# Lab Notes: A Minibinder Against an Abortive Infection Family Protein

The target was an abortive infection family protein from Gammaproteobacteria, possibly one domain of it. The binder was a minibinder of 73 residues. Every structure and every binding outcome below was computed from modeled complexes; nothing was measured.

Target sequence: MADADSLLVSSGAPSVIDRIHTAMHGFLKAACKEAGVILPEGATLTQTYKALRTQHPALKLLGEHDGEIGRILASFAAVLDALNTLRNHGSVAHPNDKLIEVAEGSLVVNATRTIFHYLSQKLSL

Starting binder: QIHIEELAFEFTLPKGIYKLLFVFEYKSKTEAILRIKIEDPNGKIRPFLGVAYRLKKINNSWEIIEIIDESNQ

The predicted pose of the binder on its target:
Amino acid sequence: MADADSLLVSSGAPSVIDRIHTAMHGFLKAACKEAGVILPEGATLTQTYKALRTQHPALKLLGEHDGEIGRILASFAAVLDALNTLRNHGSVAHPNDKLIEVAEGSLVVNATRTIFHYLSQKLSL
Amino acid sequence: QIHIEELAFEFTLPKGIYKLLFVFEYKSKTEAILRIKIEDPNGKIRPFLGVAYRLKKINNSWEIIEIIDESNQ
Repeated sequence: MADADSLLVSSGAPSVIDRIHTAMHGFLKAACKEAGVILPEGATLTQTYKALRTQHPALKLLGEHDGEIGRILASFAAVLDALNTLRNHGSVAHPNDKLIEVAEGSLVVNATRTIFHYLSQKLSL
Repeated sequence: QIHIEELAFEFTLPKGIYKLLFVFEYKSKTEAILRIKIEDPNGKIRPFLGVAYRLKKINNSWEIIEIIDESNQ
């Protein structure tokens, strides 16, 4: 069994990014299904996240506070958009797959872990 | 021979260390199954919400093409 950090070292960043993207997409779809959130056919990673964030009872109740927690949650959407872009440019078919450095790969892994952690805790999964 | 890869994310909550486990079972160069599991701090592993996903490699990226409901299987 390899955790995400170990897989990053052994597999290289582009293939890890694709698997992370698919993992997050599947996780979000499962959370939507469990909560009864309806998704459009072919919902992208970001569309799935936004639907969950705006419709899930545990997440949509941030309106009476200032927007700071809401701003953090909105920033996750930007992180997921960036993940999709990195997947598209860092595929194994590109000659420069090795140009994604360990630090940037670690950043992606850790940002993704933060999102998984928060949602797992908040949604009682 | 079946080719299986696991991607795991560890995180710590008050009760201890949890792991989200993403299990990719590659059926061919272009088809795979993704299962999601969670491991509690005691090491007990359970399916995450009873779903699995059929994956297909499209344009050199793995895409979810079908939800497989395993909750009654």

The site posed a mixed chemical problem. The target's helices offered a greasy patch, with A23, F27 and F116 at its heart and L125 at one edge, ringed by charged residues such as R19, K33, E34, R87 and R113. In the starting model, the binder covered the patch with L20, F22 and F48, and met the charged rim with E5, E63 and D69. A good binder had to serve both surfaces at once. Each variant was compared with the parent, meaning the best design so far.

## 1. N60→D, S61→K

Introducing N60→D and S61→K into the binder sharply lowered its predicted affinity for the target. In the parent, loop residue N60 only grazed D18, S91, V92 and A93, while S61, on strand 6, rested against R87. The model found no reliable placement for the variant. Lysine near R87 would set two positive charges close together, a likely contributor. The parent was kept.

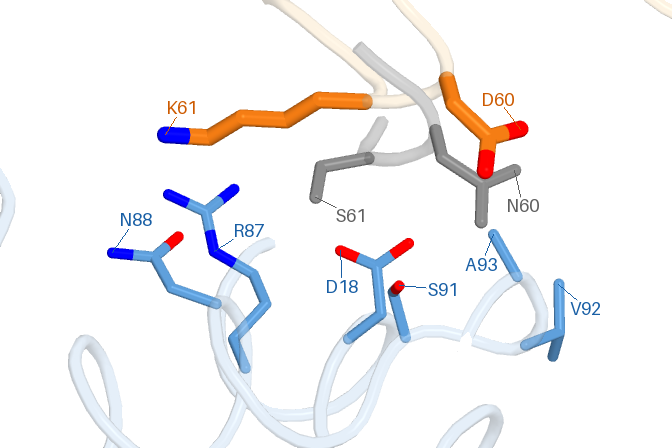
N60→D and S61→K laid onto the parent's pose, near target residues D18, R87 and S91; old side chains are gray, new ones orange and target residues blue. Dashes in these pictures mark polar contacts in a single prediction; the text goes by what most predictions agree on, which may be fewer bonds.

## 2. A8→I, L55→E

When we introduced A8→I and L55→E, what we saw was much looser predicted binding. A8, on strand 1, had lightly touched the target's A2, D3 and A4; L55, on strand 5, had packed against T22. No dependable pose emerged. Glutamate at 55 swapped a greasy side chain for a charged one, which may have cost that packing. The parent stood.

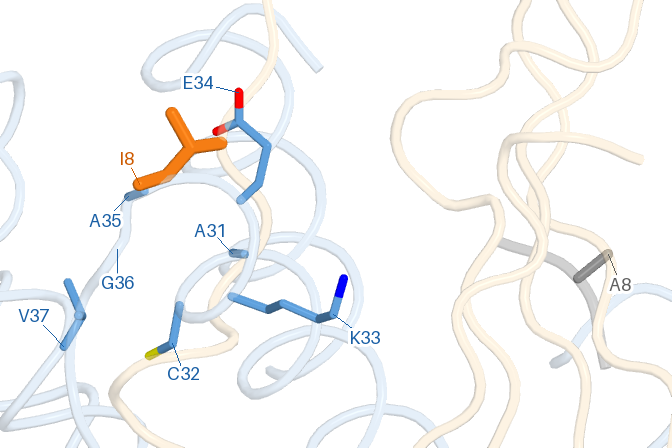
A8→I laid onto the parent's pose, with target residues A31, K33 and E34 among those drawn.

## 3. L20→E, F22→L, F24→L

The binder bearing L20→E, F22→L and F24→L was predicted to underperform the parent by a wide margin. All three residues sat on strand 2: L20 against F27 and F116, F22 against A23, F27 and F116, and F24 against R19 and T22. The variant had no trustworthy pose. A charged glutamate facing two phenylalanines was probably a poor match, though the mutations were not separated. The parent remained.

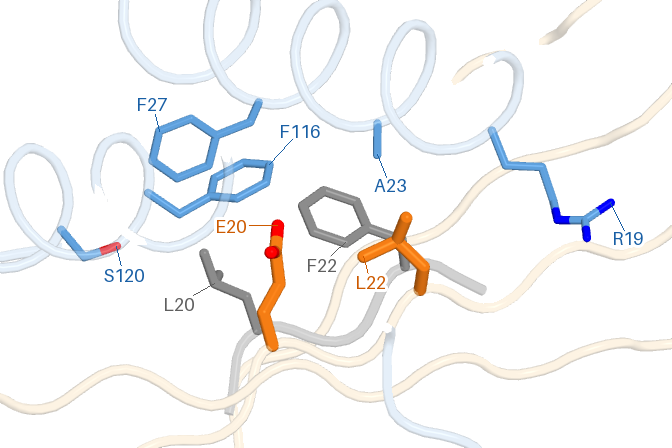
L20→E and F22→L laid onto the parent's pose, around target residues A23, F27 and F116.

## 4. F11→S, F24→D, S61→Y

A change was made to the binder: F11→S, F24→D and S61→Y. The predicted outcome for binding was a steep decline. F11, on strand 1, had packed on H117 and S120; F24 had covered R19 and T22; S61 had touched R87. The modeled interface was not resolved. Aspartate might have attracted R19, yet any such gain did not rescue the variant; lost aromatic surface at 11 and 24 is a plausible reason. The parent was unchanged.

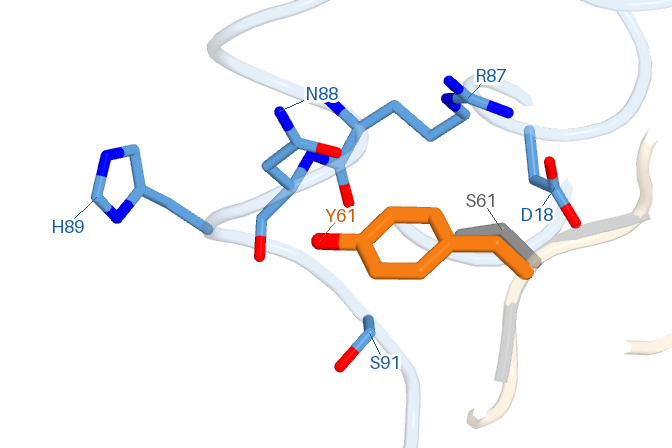
S61→Y laid onto the parent's pose, near target residues D18, R87 and S91.

## 5. A8→S, E10→S, N60→G

Introducing A8→S, E10→S and N60→G greatly lowered the binder's predicted affinity for the target. These were peripheral positions: A8 grazed A2, D3 and A4, E10 brushed R113, and N60 skimmed the D18 and S91 region. None of the replacements held a steady contact. The pose shifted, and the binder's E6, L7 and F9 lost their packing on M1, A4 and T112 respectively. Removing E10's negative charge near R113 may have contributed. The parent was retained.

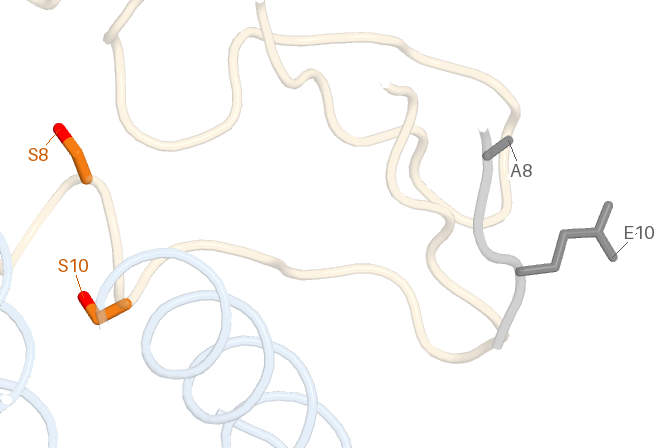
A8→S and E10→S, with the old binder laid onto the new pose; no target residue is close enough to be drawn.

## 6. F11→L, F22→L, L49→H

When we introduced F11→L, F22→L and L49→H, what we saw was far looser predicted binding. Here the contacts could be read. L11 kept H117 but lost S120; L22 kept A23 but lost F27 and F116; H49, in a loop, still packed on A30 and E34. E5 still packed on R19, I36 reached F27, and the backbone of W62 hydrogen-bonded to R87, but L7 let go of A4 and I20. The smaller, non-aromatic side chain at 22 was a likely weakness. The parent held.

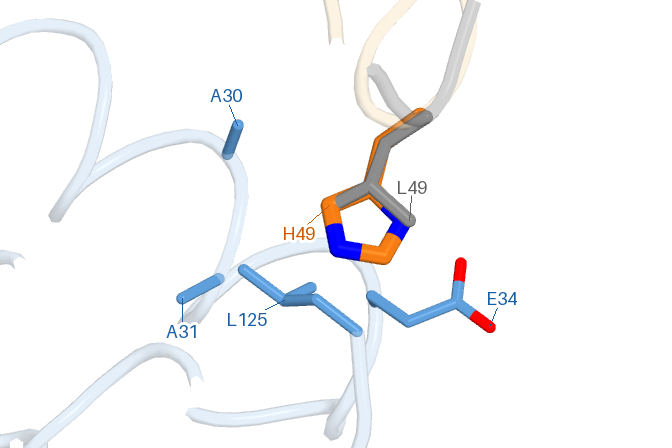
L49→H beside target residues A30, E34 and L125.

## 7. Y26→E, L34→M

The binder bearing Y26→E and L34→M was predicted to fall far short of the parent. Y26, on strand 2, had only brushed R19, and L34, on strand 3, had packed on T22. The variant's placement was unreliable. Glutamate could in principle have paired with R19, and methionine is still greasy, so the old contacts do not explain the size of the loss. The parent was carried on.

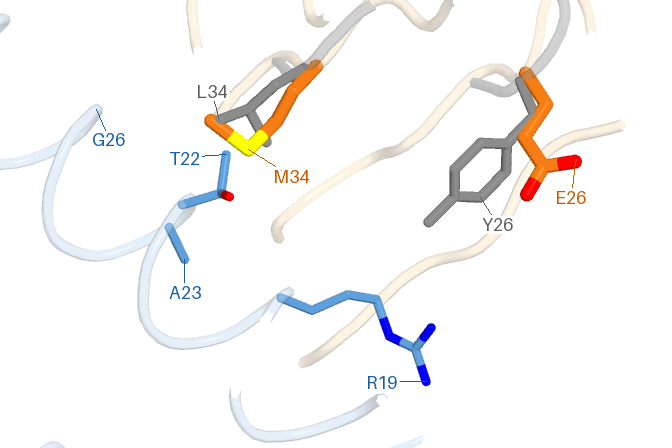
Y26→E and L34→M laid onto the parent's pose, near target residues R19, T22 and G26.

## 8. L7→V, F11→R

A change was made to the binder: L7→V and F11→R. The predicted outcome for binding was a severe decline. The binder's L7, on strand 1, had packed on the target's A4, L7, R19 and I20, and F11 on H117 and S120. No consistent docking was found. Arginine replaced an aromatic surface with a positive charge, and valine was smaller than leucine; the first seems the more disruptive, but this was not isolated. The parent persisted.

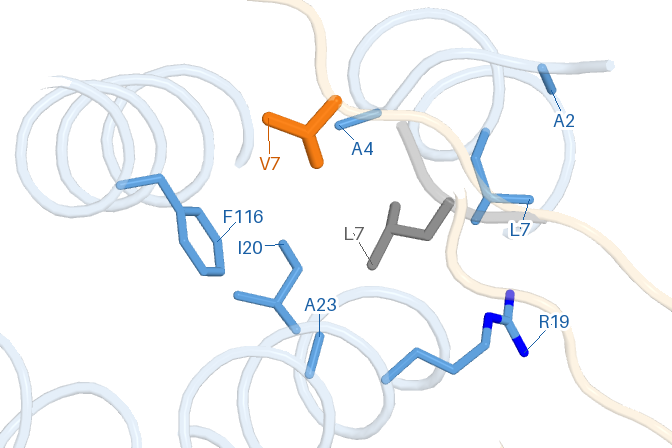
L7→V laid onto the parent's pose, near target residues A4, R19 and I20.

## 9. Y26→H, L34→K, F48→L

Introducing Y26→H, L34→K and F48→L markedly lowered the binder's predicted affinity for the target. Y26 had brushed R19, L34 had packed on T22, and loop residue F48 had covered F27, A30 and L125. The model could not place the variant dependably. Lysine at 34 put a charge where a greasy side chain had packed, a possible cause. The parent was not replaced.

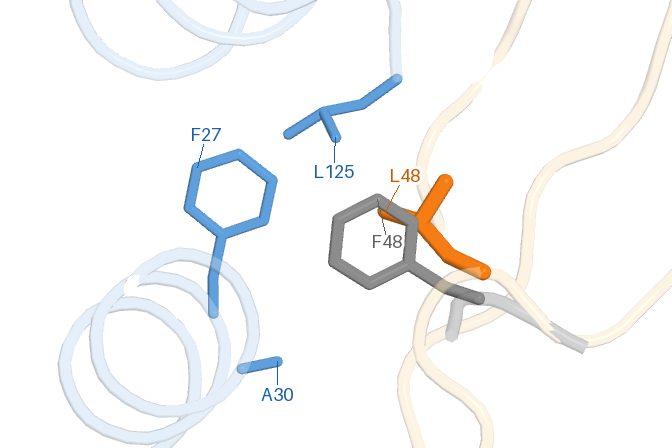
F48→L laid onto the parent's pose, with target residues F27, A30 and L125.

## 10. L21→T, I36→M, E39→D

When we introduced L21→T, I36→M and E39→D, what we saw was much looser predicted binding. L21, on strand 2, had packed on M1; I36, on strand 3, on G26; and E39, also on strand 3, had barely reached M1. The variant's pose was uncertain. Threonine is smaller and more polar than leucine, which may have weakened the M1 contact, but these contacts alone hardly account for so large a drop. The parent stayed.

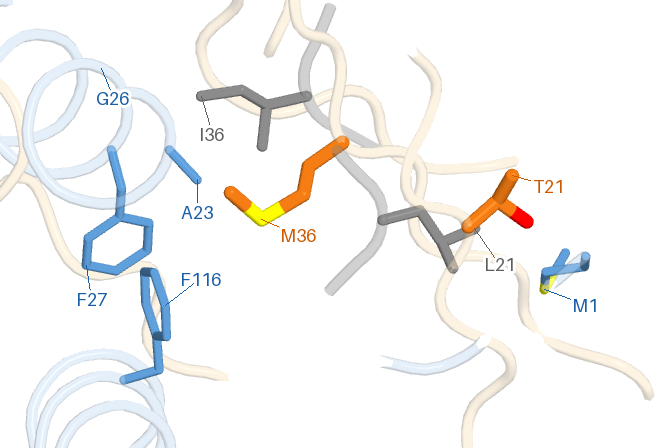
L21→T and I36→M laid onto the parent's pose, near target residues M1, G26 and F27.

## 11. F11→A, F22→L, I64→N

The binder bearing F11→A, F22→L and I64→N was predicted to trail the parent badly. F11 had packed on H117 and S120, F22 on A23, F27 and F116, and I64, on strand 6, on H25 and K29. No secure interface was modeled. All three mutations reduced greasy surface, which probably hurt, though their shares cannot be divided. The parent was preserved.

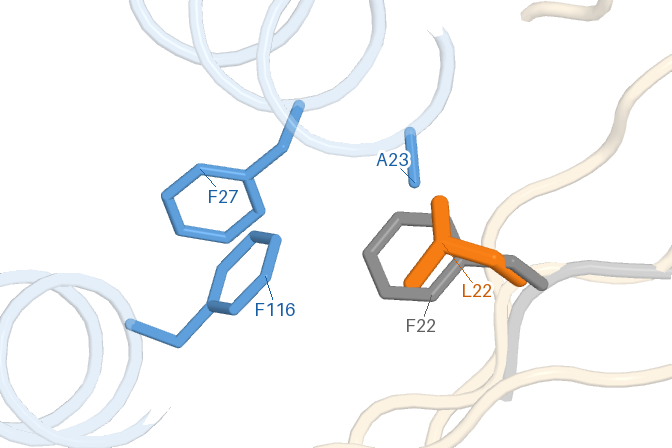
F22→L laid onto the parent's pose, with target residues A23, F27 and F116.

## 12. L13→N, F48→L, N60→D

A change was made to the binder: L13→N, F48→L and N60→D. The predicted outcome for binding was roughly no change. N13, on strand 1, lost its hold on Q121, and F9 lost T112. L48 kept F27 and L125 but gave up A30, while D60 settled against S91. Leucine remained greasy enough to cover much of the same patch, a likely reason the loop coped. With no clear gain, the parent was kept.

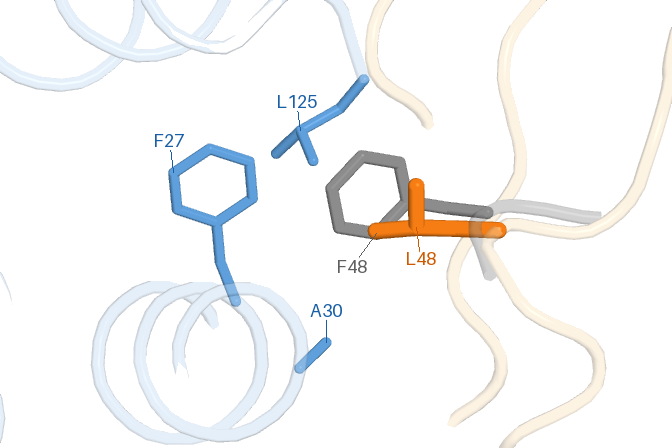
F48→L beside target residues F27, A30 and L125.

## 13. L7→D, F11→H, F22→W

Introducing L7→D, F11→H and F22→W strongly lowered the binder's predicted affinity for the target. L7 had packed on A4, L7, R19 and I20 of the target, F11 on H117 and S120, and F22 on A23, F27 and F116. The variant lacked a credible pose. Aspartate brought charge to a largely greasy contact, a probable cost. Tryptophan kept an aromatic ring at 22, but its own effect was hidden. The parent remained in place.

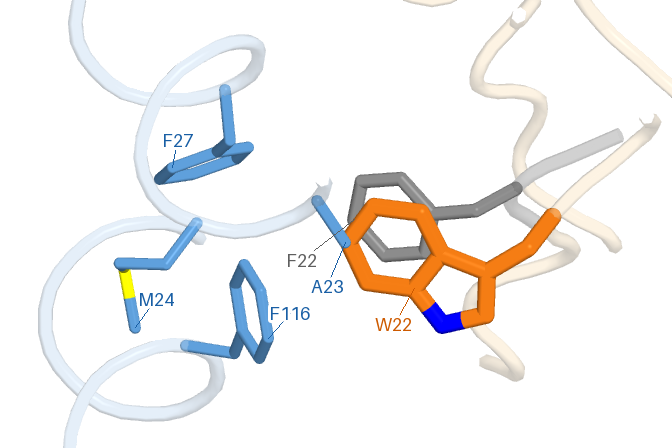
F22→W laid onto the parent's pose, near target residues A23, F27 and F116.

## 14. A8→S, L13→M

When we introduced A8→S and L13→M, what we saw was tighter predicted binding, a plain gain. S8 still only grazed the target, now at M1, A2 and D3, and M13 kept its packing on Q121. Elsewhere, Y26 gained a hydrogen bond to R19, while F9 lost T112. The new polar contact may have helped, but changes this small do not fully explain the result. This variant became the parent.

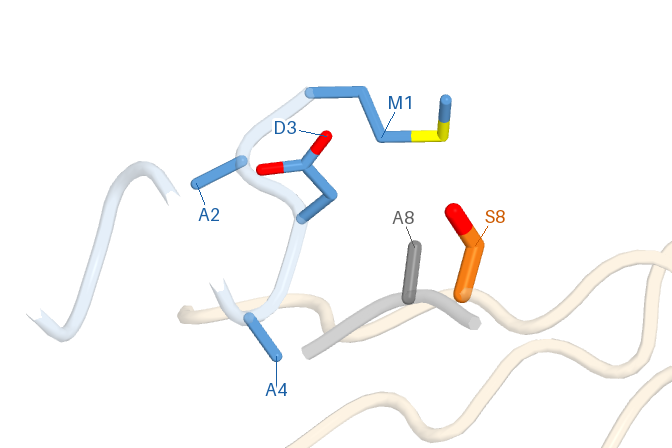
A8→S beside target residues M1, A2, D3 and A4.

## 15. F11→H, L55→M, E63→Y

The binder bearing F11→H, L55→M and E63→Y was predicted to underperform the new parent heavily. F11 had packed on H117 and S120, L55 on T22, and E63, on strand 6, had formed a salt bridge with R87. The model gave no firm placement. Tyrosine carries no negative charge to pair with R87, so losing that salt bridge was a likely cost. The parent, with S8 and M13, continued.

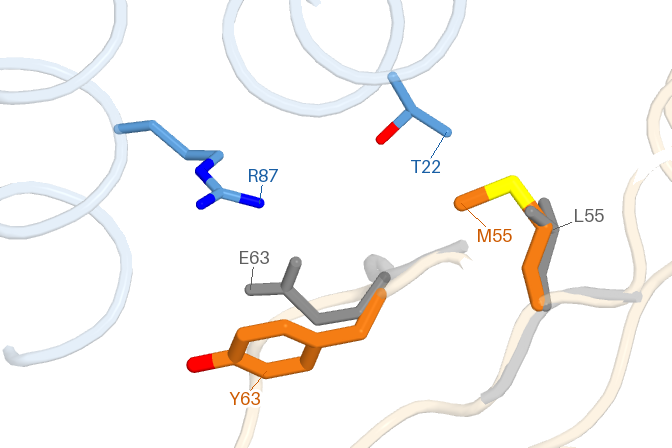
L55→M and E63→Y laid onto the parent's pose, with target residues T22 and R87.

## 16. E5→I, L21→Y, I36→L

A change was made to the binder: E5→I, L21→Y and I36→L. The predicted outcome for binding was a large decline. I5, on strand 1, still packed on R19 but lost the salt bridge there. Y21 packed more fully on M1, while L36 gave up G26 and merely skimmed F27 and A30. The T12 backbone hydrogen bond to H117 and L20's packing on F116 also vanished. Trading a negative charge for a neutral side chain beside R19 probably hurt. The parent was left as it was.

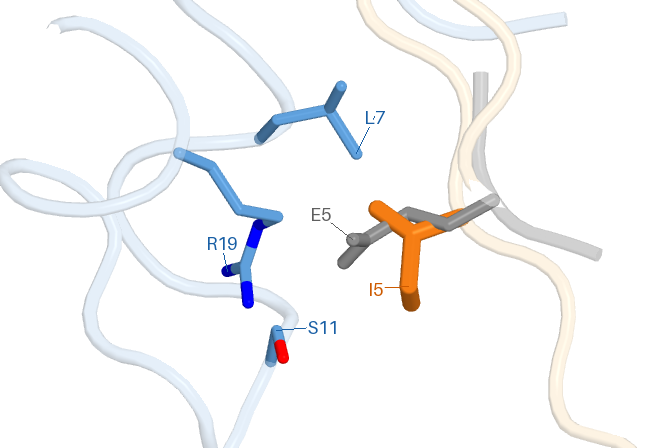
E5→I beside target residues L7, S11 and R19.

## 17. F11→L, I38→K, L49→F

Introducing F11→L, I38→K and L49→F raised the binder's predicted affinity for the target, a plain gain. L11 kept H117 and lost S120. K38, on strand 3, packed on L125, and its side chain hydrogen-bonded to that residue's backbone, where I38 had barely touched it. F49 packed on E34 and L125, giving up A30. M13 added H117, W62 added D18 and I64 added T22, while Y26 lost its bond to R19. The firmer grip on L125 was a plausible reason. This variant became the parent.

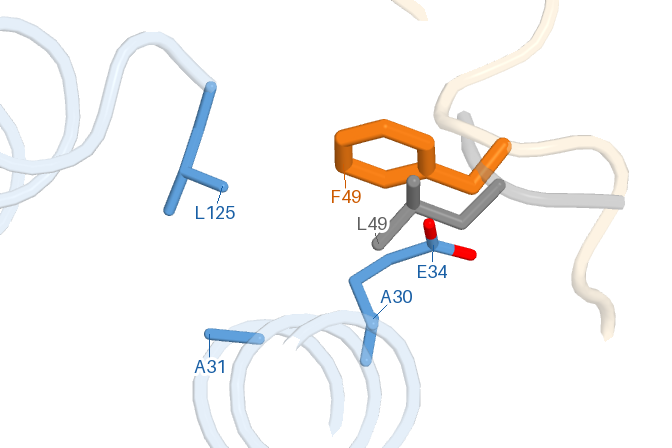
L49→F beside target residues A30, E34 and L125.

## The final design

The best design carried A8→S, F11→L, L13→M, I38→K and L49→F, and was predicted to bind far better than the starting binder.

Final binder: QIHIEELSFELTMPKGIYKLLFVFEYKSKTEAILRIKKEDPNGKIRPFFGVAYRLKKINNSWEIIEIIDESNQ

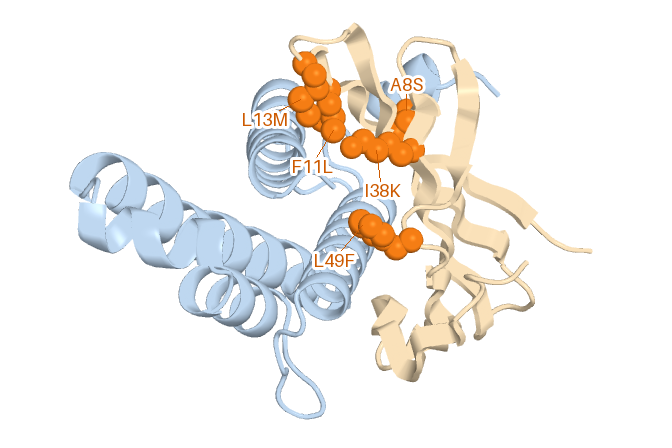
The whole final complex, with the target in pale blue, the binder in pale orange and the side chains that differ from the start as orange spheres.

## What this target wanted from a binder

The predictions favored a greasy core on strand 2: L20 and F22 against A23, F27 and F116, with F24 beside R19 and T22. Every variant that altered these positions fell far behind, though always with other mutations present. On strand 1, leucine at 7 was favored over valine or aspartate. Position 11 accepted leucine in the final design, although leucine there also appeared in a failed combination; serine, alanine, arginine and histidine appeared only in poor ones.

Around the rim, the predictions favored acids facing the target's arginines, E5 at R19 and E63 at R87, and gave no support to lysine at 61 near R87. At the L125 edge, they favored K38 and F49 together. F48 could become leucine in one roughly neutral combination, so an aromatic ring there did not look essential.

L34, I36, L55 and I64 were best left greasy, and even L34→M, I36→L and L55→M occurred only in losing sets. The edge positions were more forgiving: serine at 8 and methionine at 13 sat in the final design, and aspartate at 60 was tolerated once. Because every variant combined mutations, these are leanings to test one at a time, not settled rules.